The target is N-acetylmuramoyl-L-alanine amidase from Pseudomonadota, possibly a single domain of it.

Target sequence: MDENERAGHTGVSLWAGRTNLNDTAIGIEIVNKAGYANGKMIFPLFNDNQVDAVKELALNIIQRYPDMSPTNIVGHSDIAIGRKSDPGAAFPWKKLYDTGIGAWYEEEIKQKYMEQFKNKIPAKTEIVKKLKSYGYDVSQAANNSDYTKLIRAFQLHFRQSNYDGIIDVETVAILYALVEKYFS

Starting minibinder sequence: MSSDSRSRSRIFLFMSKEDVEDLLESVLENEDLDVEEAESEDGDPGVYVYLSAGDDPDDQVYLIFFLN

Predicted starting complex, target first:
């Protein structure tokens, strides 16, 4: 029996190839109506008290377990690609990063890749390799609809101004900057 | 359209099972925390720890310890 066939993991994504045997997760849940309404994604703001509570809690965990990589602090949408959209485009990932929580790209490195790619975006196969290196489940990326969902998941986290799921120069530049920072 | 009670947002901190269990043990020793067993809407069994961010019920934050 092929182990891949045994995975009834439709609707379950693996972050960075993790298994239930040696690695798991802590979830932080917050009351917020991020999701779908009237057939479109709705991302309400998080109030300051919620954000402060998340920051305090996450910092305490990070300080207790300093070997945890900042790239392993991700949203539900990062791991449940195409099934979940929370915490959504209103979640303040950059502000959390500024306090020491999670991963973010360096603006200068993003701009370097913006210039490099302005007339030629890398091939899809190279983009998919970078997403895999970062931790995304790319097992479905050959399918165009699933590729769109994968790109949208990345944008919901790292390019929240526009999460249409369409690859562009900025999205690729951010991805390359992140991989350079954390995985080179 | 879901009600407000079903609209929760989640982030994950992935770490070793040993570290997750270590933190859970420390939390369970804290008598001031409310602890409930629950499953997420995705069917992931876990232990919820109810944390208050203030007096407003809408400011509540939850920890979920995924043990499987």
């Amino acid at each position: 029996m092929d182990e891949n066939e045994r995975a009834g993991h439709t609707g379950v994504s693996l972050w960075a190839g993790r298994t239930n045997l040696n690695d798991t997760a802590i979830g932080i849940e917050i009351v917020n109506k991020a999701g779908y309404a009237n057939g479109k994604m709705i991302f309400p703001l998080f109030n300051d008290n919620q954000v402060d509570a998340v920051k305090e809690l996450a910092l305490n965990i990070i300080q207790r377990y300093p070997d945890m990589s900042p790239t392993n602090i991700v949203g539900h949408s990062d791991i449940a690609i195409g099934r979940k959209s929370d915490p959504g485009a209103a979640f303040p990932w950059k502000k959390l990063y500024d306090t020491g929580i999670g991963a973010w790209y360096e603006e200068e490195i993003k701009q370097k890749y913006m210039e490099q790619f302005k007339n030629k975006i890398p091939a899809k196969t190279e983009i998919v390799k970078k997403l895999k290196s970062y931790g995304y489940d790319v097992s479905q990326a050959a399918n165009n609809s699933d590729y769109t969902k994968l790109i949208r998941a990345f944008q919901l986290h790292f390019r929240q101004s526009n999460y249409d799921g369409i690859i562009d120069v900025e999205t690729v530049a951010i991805l390359y900057a992140l991989v350079e920072k954390y995985f080179s | 359209m879901s009600s407000d009670s079903r609209s929760r947002s989640r982030i994950f901190l992935f770490m070793s099972k040993e570290d997750v269990e270590d933190l859970l043990e420390s939390v369970l020793e804290n008598e001031d925390l409310d602890v409930e067993e629950a499953e997420s809407e995705d069917g992931d069994p876990g232990v919820y720890v109810y944390l208050s961010a203030g007096d407003d019920p809408d400011d509540q934050v939850y920890l979920i310890f995924f043990l499987n």

All structures and effects on binding are computed from a model's assessment of the interface, not measured.

The first candidate carries D4G, R8K and M15D, and its predicted binding is far weaker than that of the starting design. Originally, binder Arg8 in the first strand forms a salt bridge with target Glu29, loop residue Met15 rests against target Ile26 and Met68, and binder Asp4 has no lasting contact. Putting a charge in Met15's nonpolar surroundings is a plausible cause, but the variant cannot be placed reliably and no replacement is isolated.

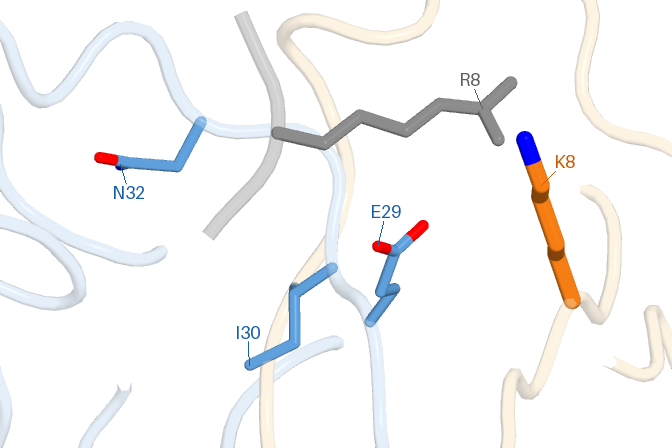
R8K, overlaid on the earlier pose, with the old side chain in gray, the new in orange and target Glu29, Ile30 and Asn32 in blue. Throughout, dashed lines are the polar contacts of just the one model drawn; some don't hold up in repeat predictions, and the text doesn't count them.

S7V leaves predicted binding about the same. Like serine, valine at this first-strand position pairs its backbone with target Asn32 and touches target Lys33, so the hydroxyl appears dispensable.

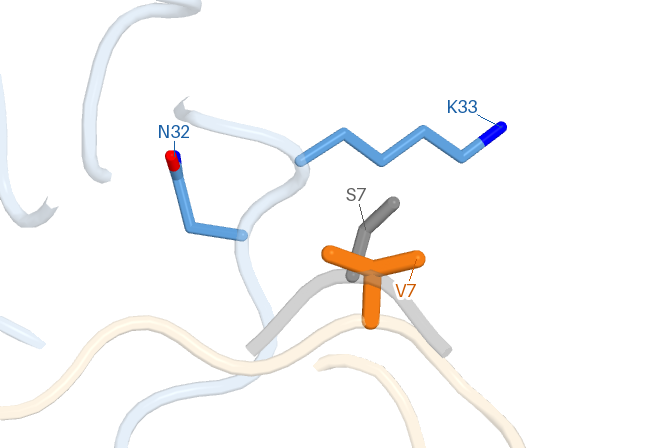
S7V beside target Asn32 and Lys33.

Together, S9T, R10A and V20E come out level in the prediction. Binder Thr9 adds a hydrogen bond to the backbone of target Ile30 and exchanges target Phe46 for Asp86 as a neighbour. Binder Ala10 gives up a salt bridge to target Glu29 but keeps its backbone bonds to target His76 and Asp86. In the binder's first helix, Glu20 retains only target Ile26 among valine's partners. These changes may offset one another, or each may matter little.

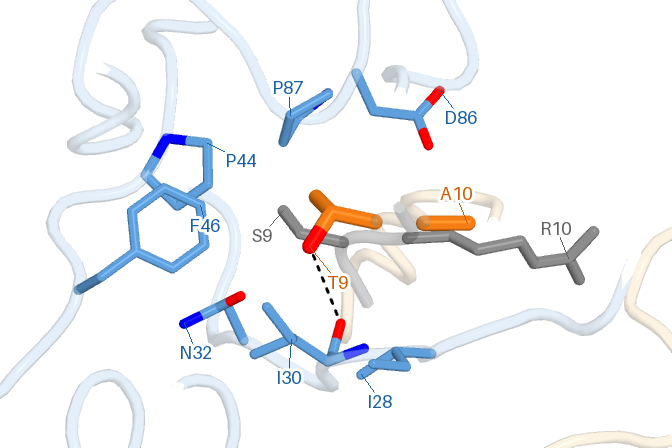
S9T and R10A with target Ile30, Phe46, Asp86 and Pro87.

With K17R, predicted binding is essentially unchanged. This helix residue stays against target Thr24, and its backbone hydrogen bond moves there from target Asn22, while binder Phe66 loses its own bond to that threonine. Either long, positive side chain seems acceptable.

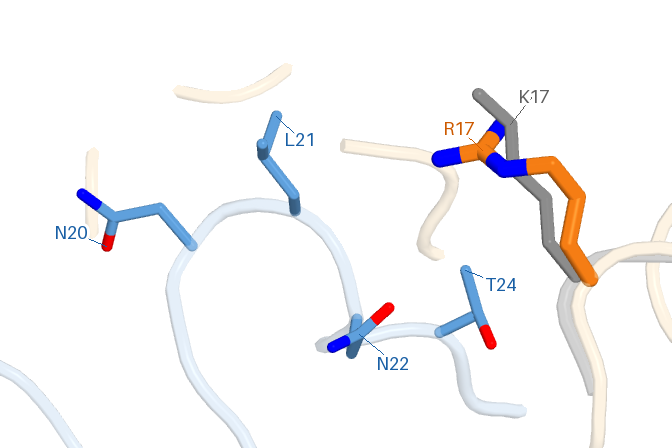
K17R near target Asn20, Leu21, Asn22 and Thr24.

A candidate combining K17R with A38V and D42S also ties with the starting design in the prediction. Binder Arg17 behaves as before, and position 38 in the second strand has no persistent target contact in either form. Binder Ser42 loses aspartate's salt bridge to target Arg83, and the bridge from binder Glu41 to target Lys84 disappears too. These loop charge pairs probably contribute little, although added contacts with target Tyr65 could mask a cost.

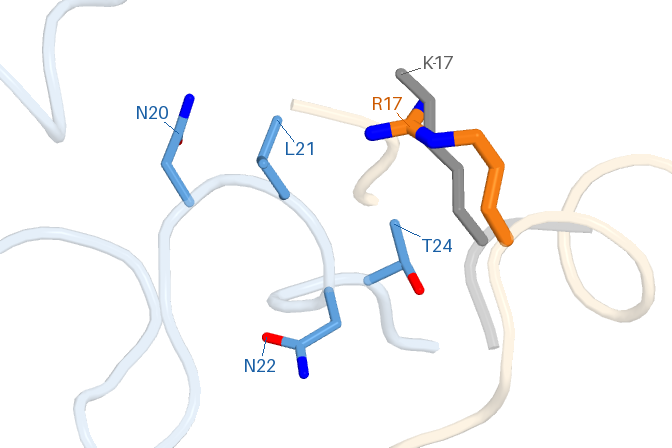
K17R in the combined candidate, with target Asn20, Leu21, Asn22 and Thr24.

R8H makes no appreciable difference to predicted binding. The binder's histidine lies against target Glu29 and Val31 and forms a backbone bond with target Asn32, in place of arginine's salt bridge to the glutamate. That bridge therefore looks replaceable, which makes the conservative R8K a less likely cause of the first candidate's result.

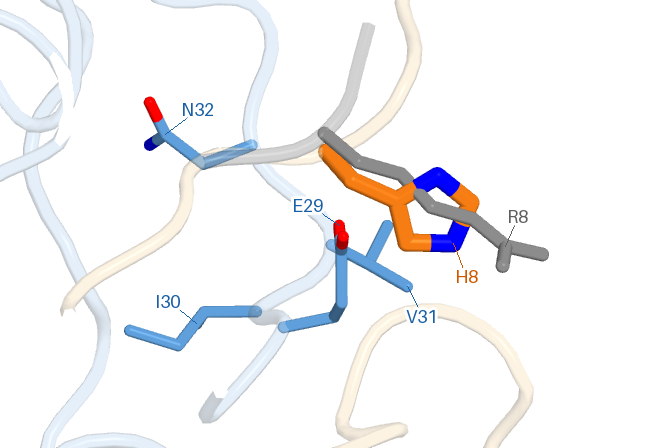
R8H with target Glu29, Ile30, Val31 and Asn32.

The candidate with S9Y, I11S and L23Q falls far behind in the prediction. In the starting design, binder Ile11 sits among target Ile28, Gly75, Pro87, Phe91 and Trp93, and binder Ser9 lies against target Phe46 and Pro87. Leu23 in the binder's helix meets target Ile26, Ile61, Arg64 and Tyr65. Two hydrophobic side chains become polar and a small one becomes bulky, so both lost burial and crowding are possible. The model finds no dependable arrangement for this complex, and the three effects cannot be separated.

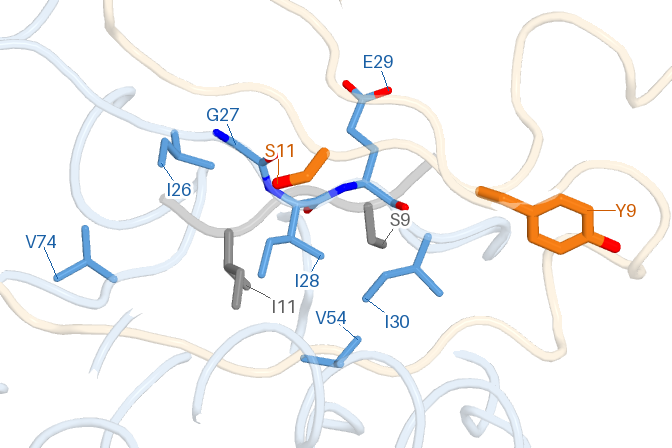
I11S and S9Y, overlaid on the earlier pose, with target Ile26, Ile28, Ile30, Val54 and Val74.

L51F comes out ahead of the starting design in the prediction and becomes the running best. Both leucine and phenylalanine at this third-strand position contact target Leu57, in a helix, and the larger ring may cover that nonpolar surface more fully. Elsewhere, binder Ser7, Leu13 and Phe14 gain contacts with target Ala34, Ile26 and Leu21, respectively, while others lapse, including that of binder Leu63 with target Ile28. The gain belongs to this replacement, though it may act partly through such small shifts.

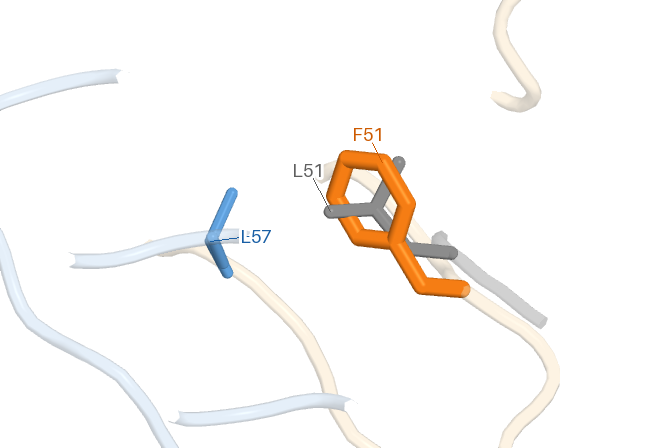
L51F against target Leu57.

Adding S26E to the running best leaves predicted binding where it was. The helix residue's hydrogen bond to target Arg64 becomes a salt bridge, but binder Asp22 loses its bridge to the same arginine. The new carboxylate seems simply to take over from the old, and it is not carried forward.

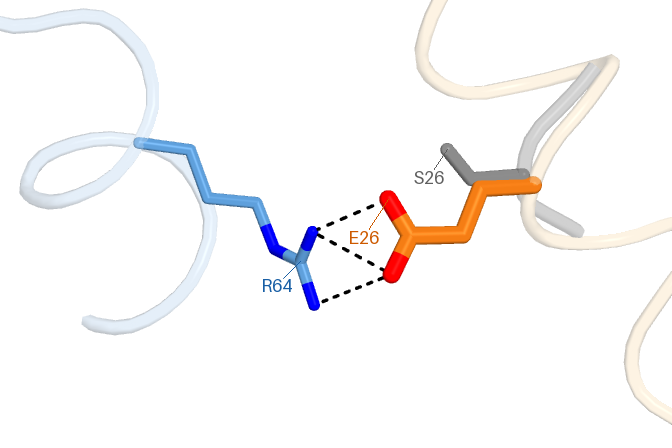
S26E beside target Arg64.

With D22E, Q60R and I64V, predicted binding is stronger, and all three join L51F in the running best. Binder Glu22 preserves aspartate's salt bridge to target Arg64 and hydrogen bond to target Tyr65. In the binder's fourth strand, Arg60 keeps the backbone pairing with target Val31 and now also leans on that residue, plausibly through the aliphatic part of its side chain. Binder Val64 stays paired with target Gly27 but no longer reaches target Glu29, with which binder Tyr62 also loses its side-chain contacts. Binder Arg6 gains a contact with target Lys33. Closer packing around target Val31 and Lys33 may explain the gain, but no single replacement can be credited.

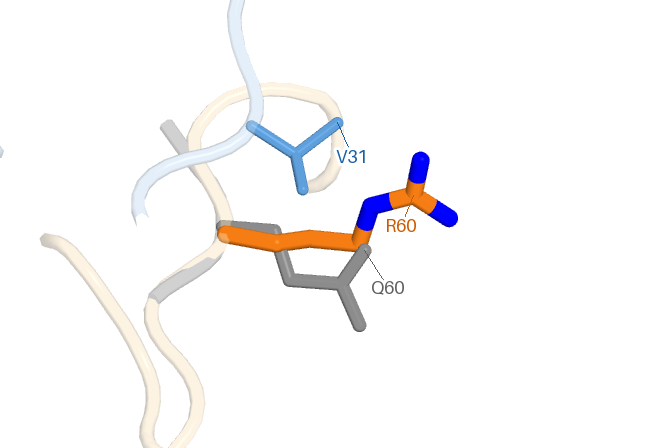
Q60R with target Val31.

E21A is neutral in the prediction and is not retained. Neither glutamate nor alanine at this helix position holds a contact with the target, which fits the lack of effect despite minor repacking elsewhere.

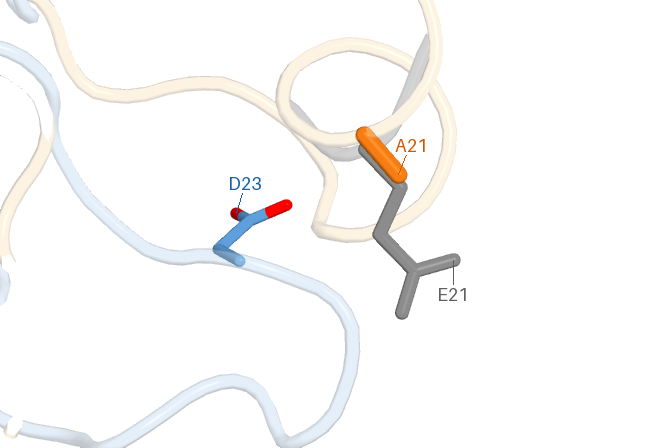
E21A, shown with target Asp23.

For S9N, predicted binding matches that of the running best, which stays as it is. Asparagine keeps serine's contacts with target Ile30, Phe46 and Pro87, adds a hydrogen bond to the isoleucine's backbone and reaches target Asp86. As with threonine earlier, the extra bond brings no evident benefit, perhaps because a polar group must give up water to form it.

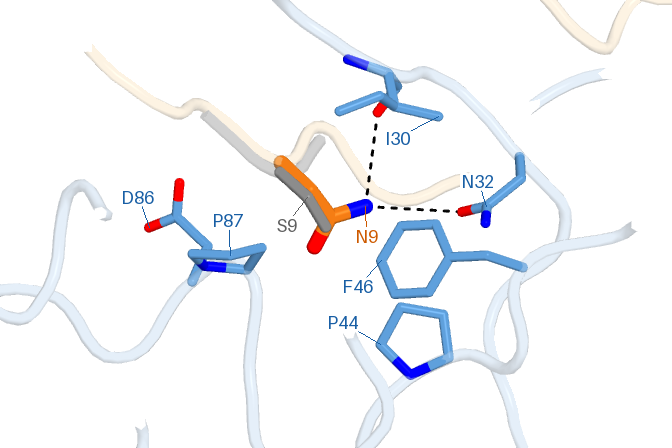
S9N among target Ile30, Phe46, Asp86 and Pro87.

L23S comes out behind in the prediction. Serine preserves the backbone hydrogen bond and contact with target Tyr65 but loses leucine's contact with target Arg64. Farther away, binder Arg6 parts from target Val31, Asn32 and Lys33. A sizeable nonpolar side chain here probably helps seat the binder's helix, a reading also consistent with the candidate that contained L23Q.

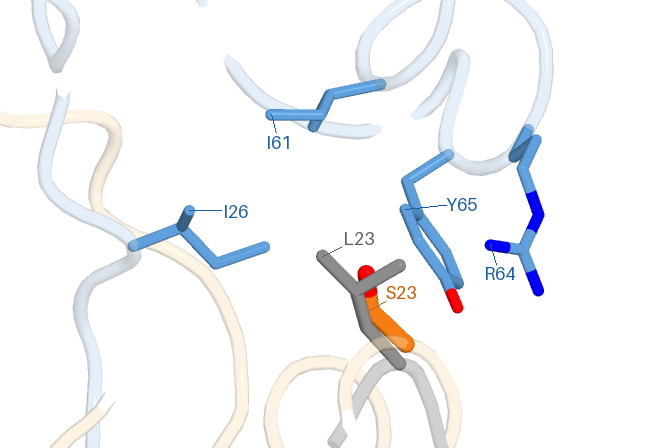
L23S with target Ile26, Ile61, Arg64 and Tyr65.

Combining R6E, F12G and D42N makes predicted binding far weaker. Binder Gly12 still pairs with the backbone of target Val74, but the ring that covered target Leu21, His76 and Ile79 is gone, and glycine also tends to destabilize strands. Binder Glu6 only grazes target Lys33, whereas arginine lay along target Val31 to Lys33. Binder Asn42 loses the salt bridge that aspartate makes to target Lys84 in the running best. Removal of the ring is a likely contributor, though it is not tested alone.

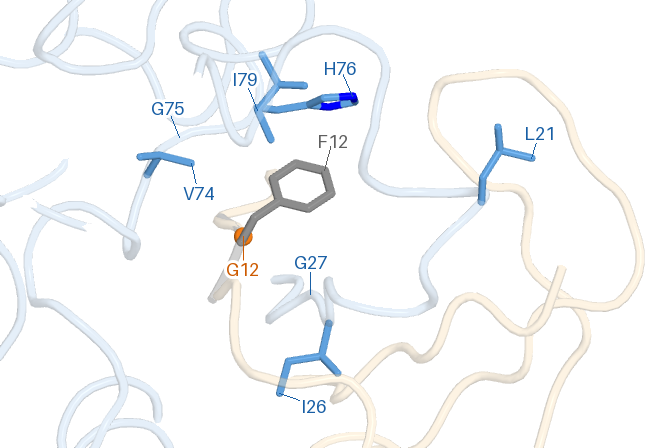
F12G with target Leu21, Val74, His76 and Ile79.

The replacements S7T, D19E and Y62H put the design behind the running best in the prediction. Binder Thr7 keeps its backbone bond to target Asn32 but loses serine's contacts with target Ala34 and Pro44. Binder His62 gains a hydrogen bond to target Glu29, while both it and binder Arg60 cease to lie against target Val31. In the helix, binder Glu19 adds a backbone bond to target Tyr65. Lost packing may outweigh the new polar bonds. Branching at binder position 7 is a doubtful explanation alone, since valine is tolerated there in the starting design.

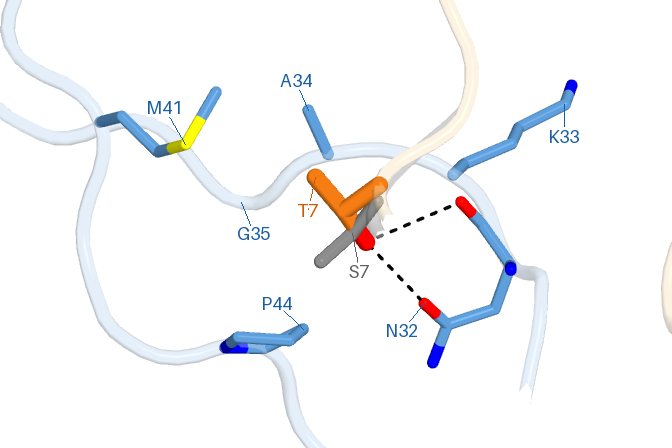
S7T near target Asn32, Lys33, Ala34 and Pro44.

The best design overall carries D22E, L51F, Q60R and I64V, and its predicted binding is far stronger than that of the start, with a confidently modelled interface.

Final sequence: MSSDSRSRSRIFLFMSKEDVEELLESVLENEDLDVEEAESEDGDPGVYVYFSAGDDPDDRVYLVFFLN

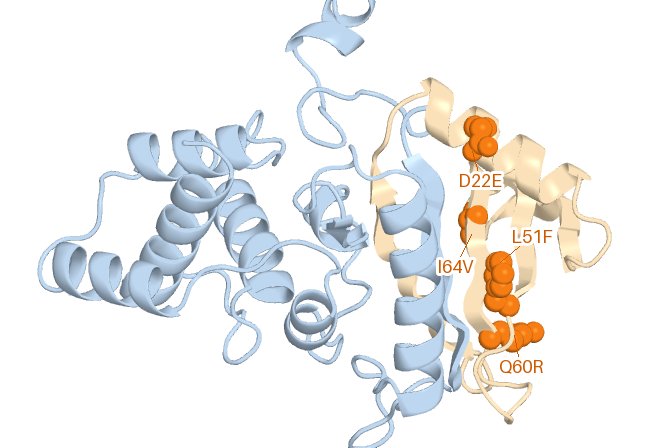
The final complex, with the target in pale blue, the binder in pale orange and side chains that differ from the start as orange spheres.

The predictions favor a binder that pairs its backbone with the target's strands and covers the surrounding nonpolar surface. The binder's first strand bonds along target Ile26 to Asn32 and Asn72 to His76, while its fourth strand pairs with target Gly27, Glu29 and Val31. Large hydrophobic side chains at binder positions 11 to 15 supply much of the packing. Making Ile11 polar, Met15 charged or Phe12 a glycine is best avoided, although each accompanies a large predicted loss only alongside other replacements.

Single replacements give the clearest preferences: phenylalanine over leucine at binder position 51, against target Leu57, and leucine over serine at binder position 23, against target Arg64 and Tyr65. Binder Glu22, Arg60 and Val64 are favored as a set, and keeping binder Arg6 and Tyr62 against target Val31 appears useful. Binder positions 8, 9, 17, 21 and 26 each accept a single replacement with little predicted effect. Across these candidates, an added hydrogen bond or a relocated salt bridge offers little, and the predictions favor preserving both backbone pairing and hydrophobic contact.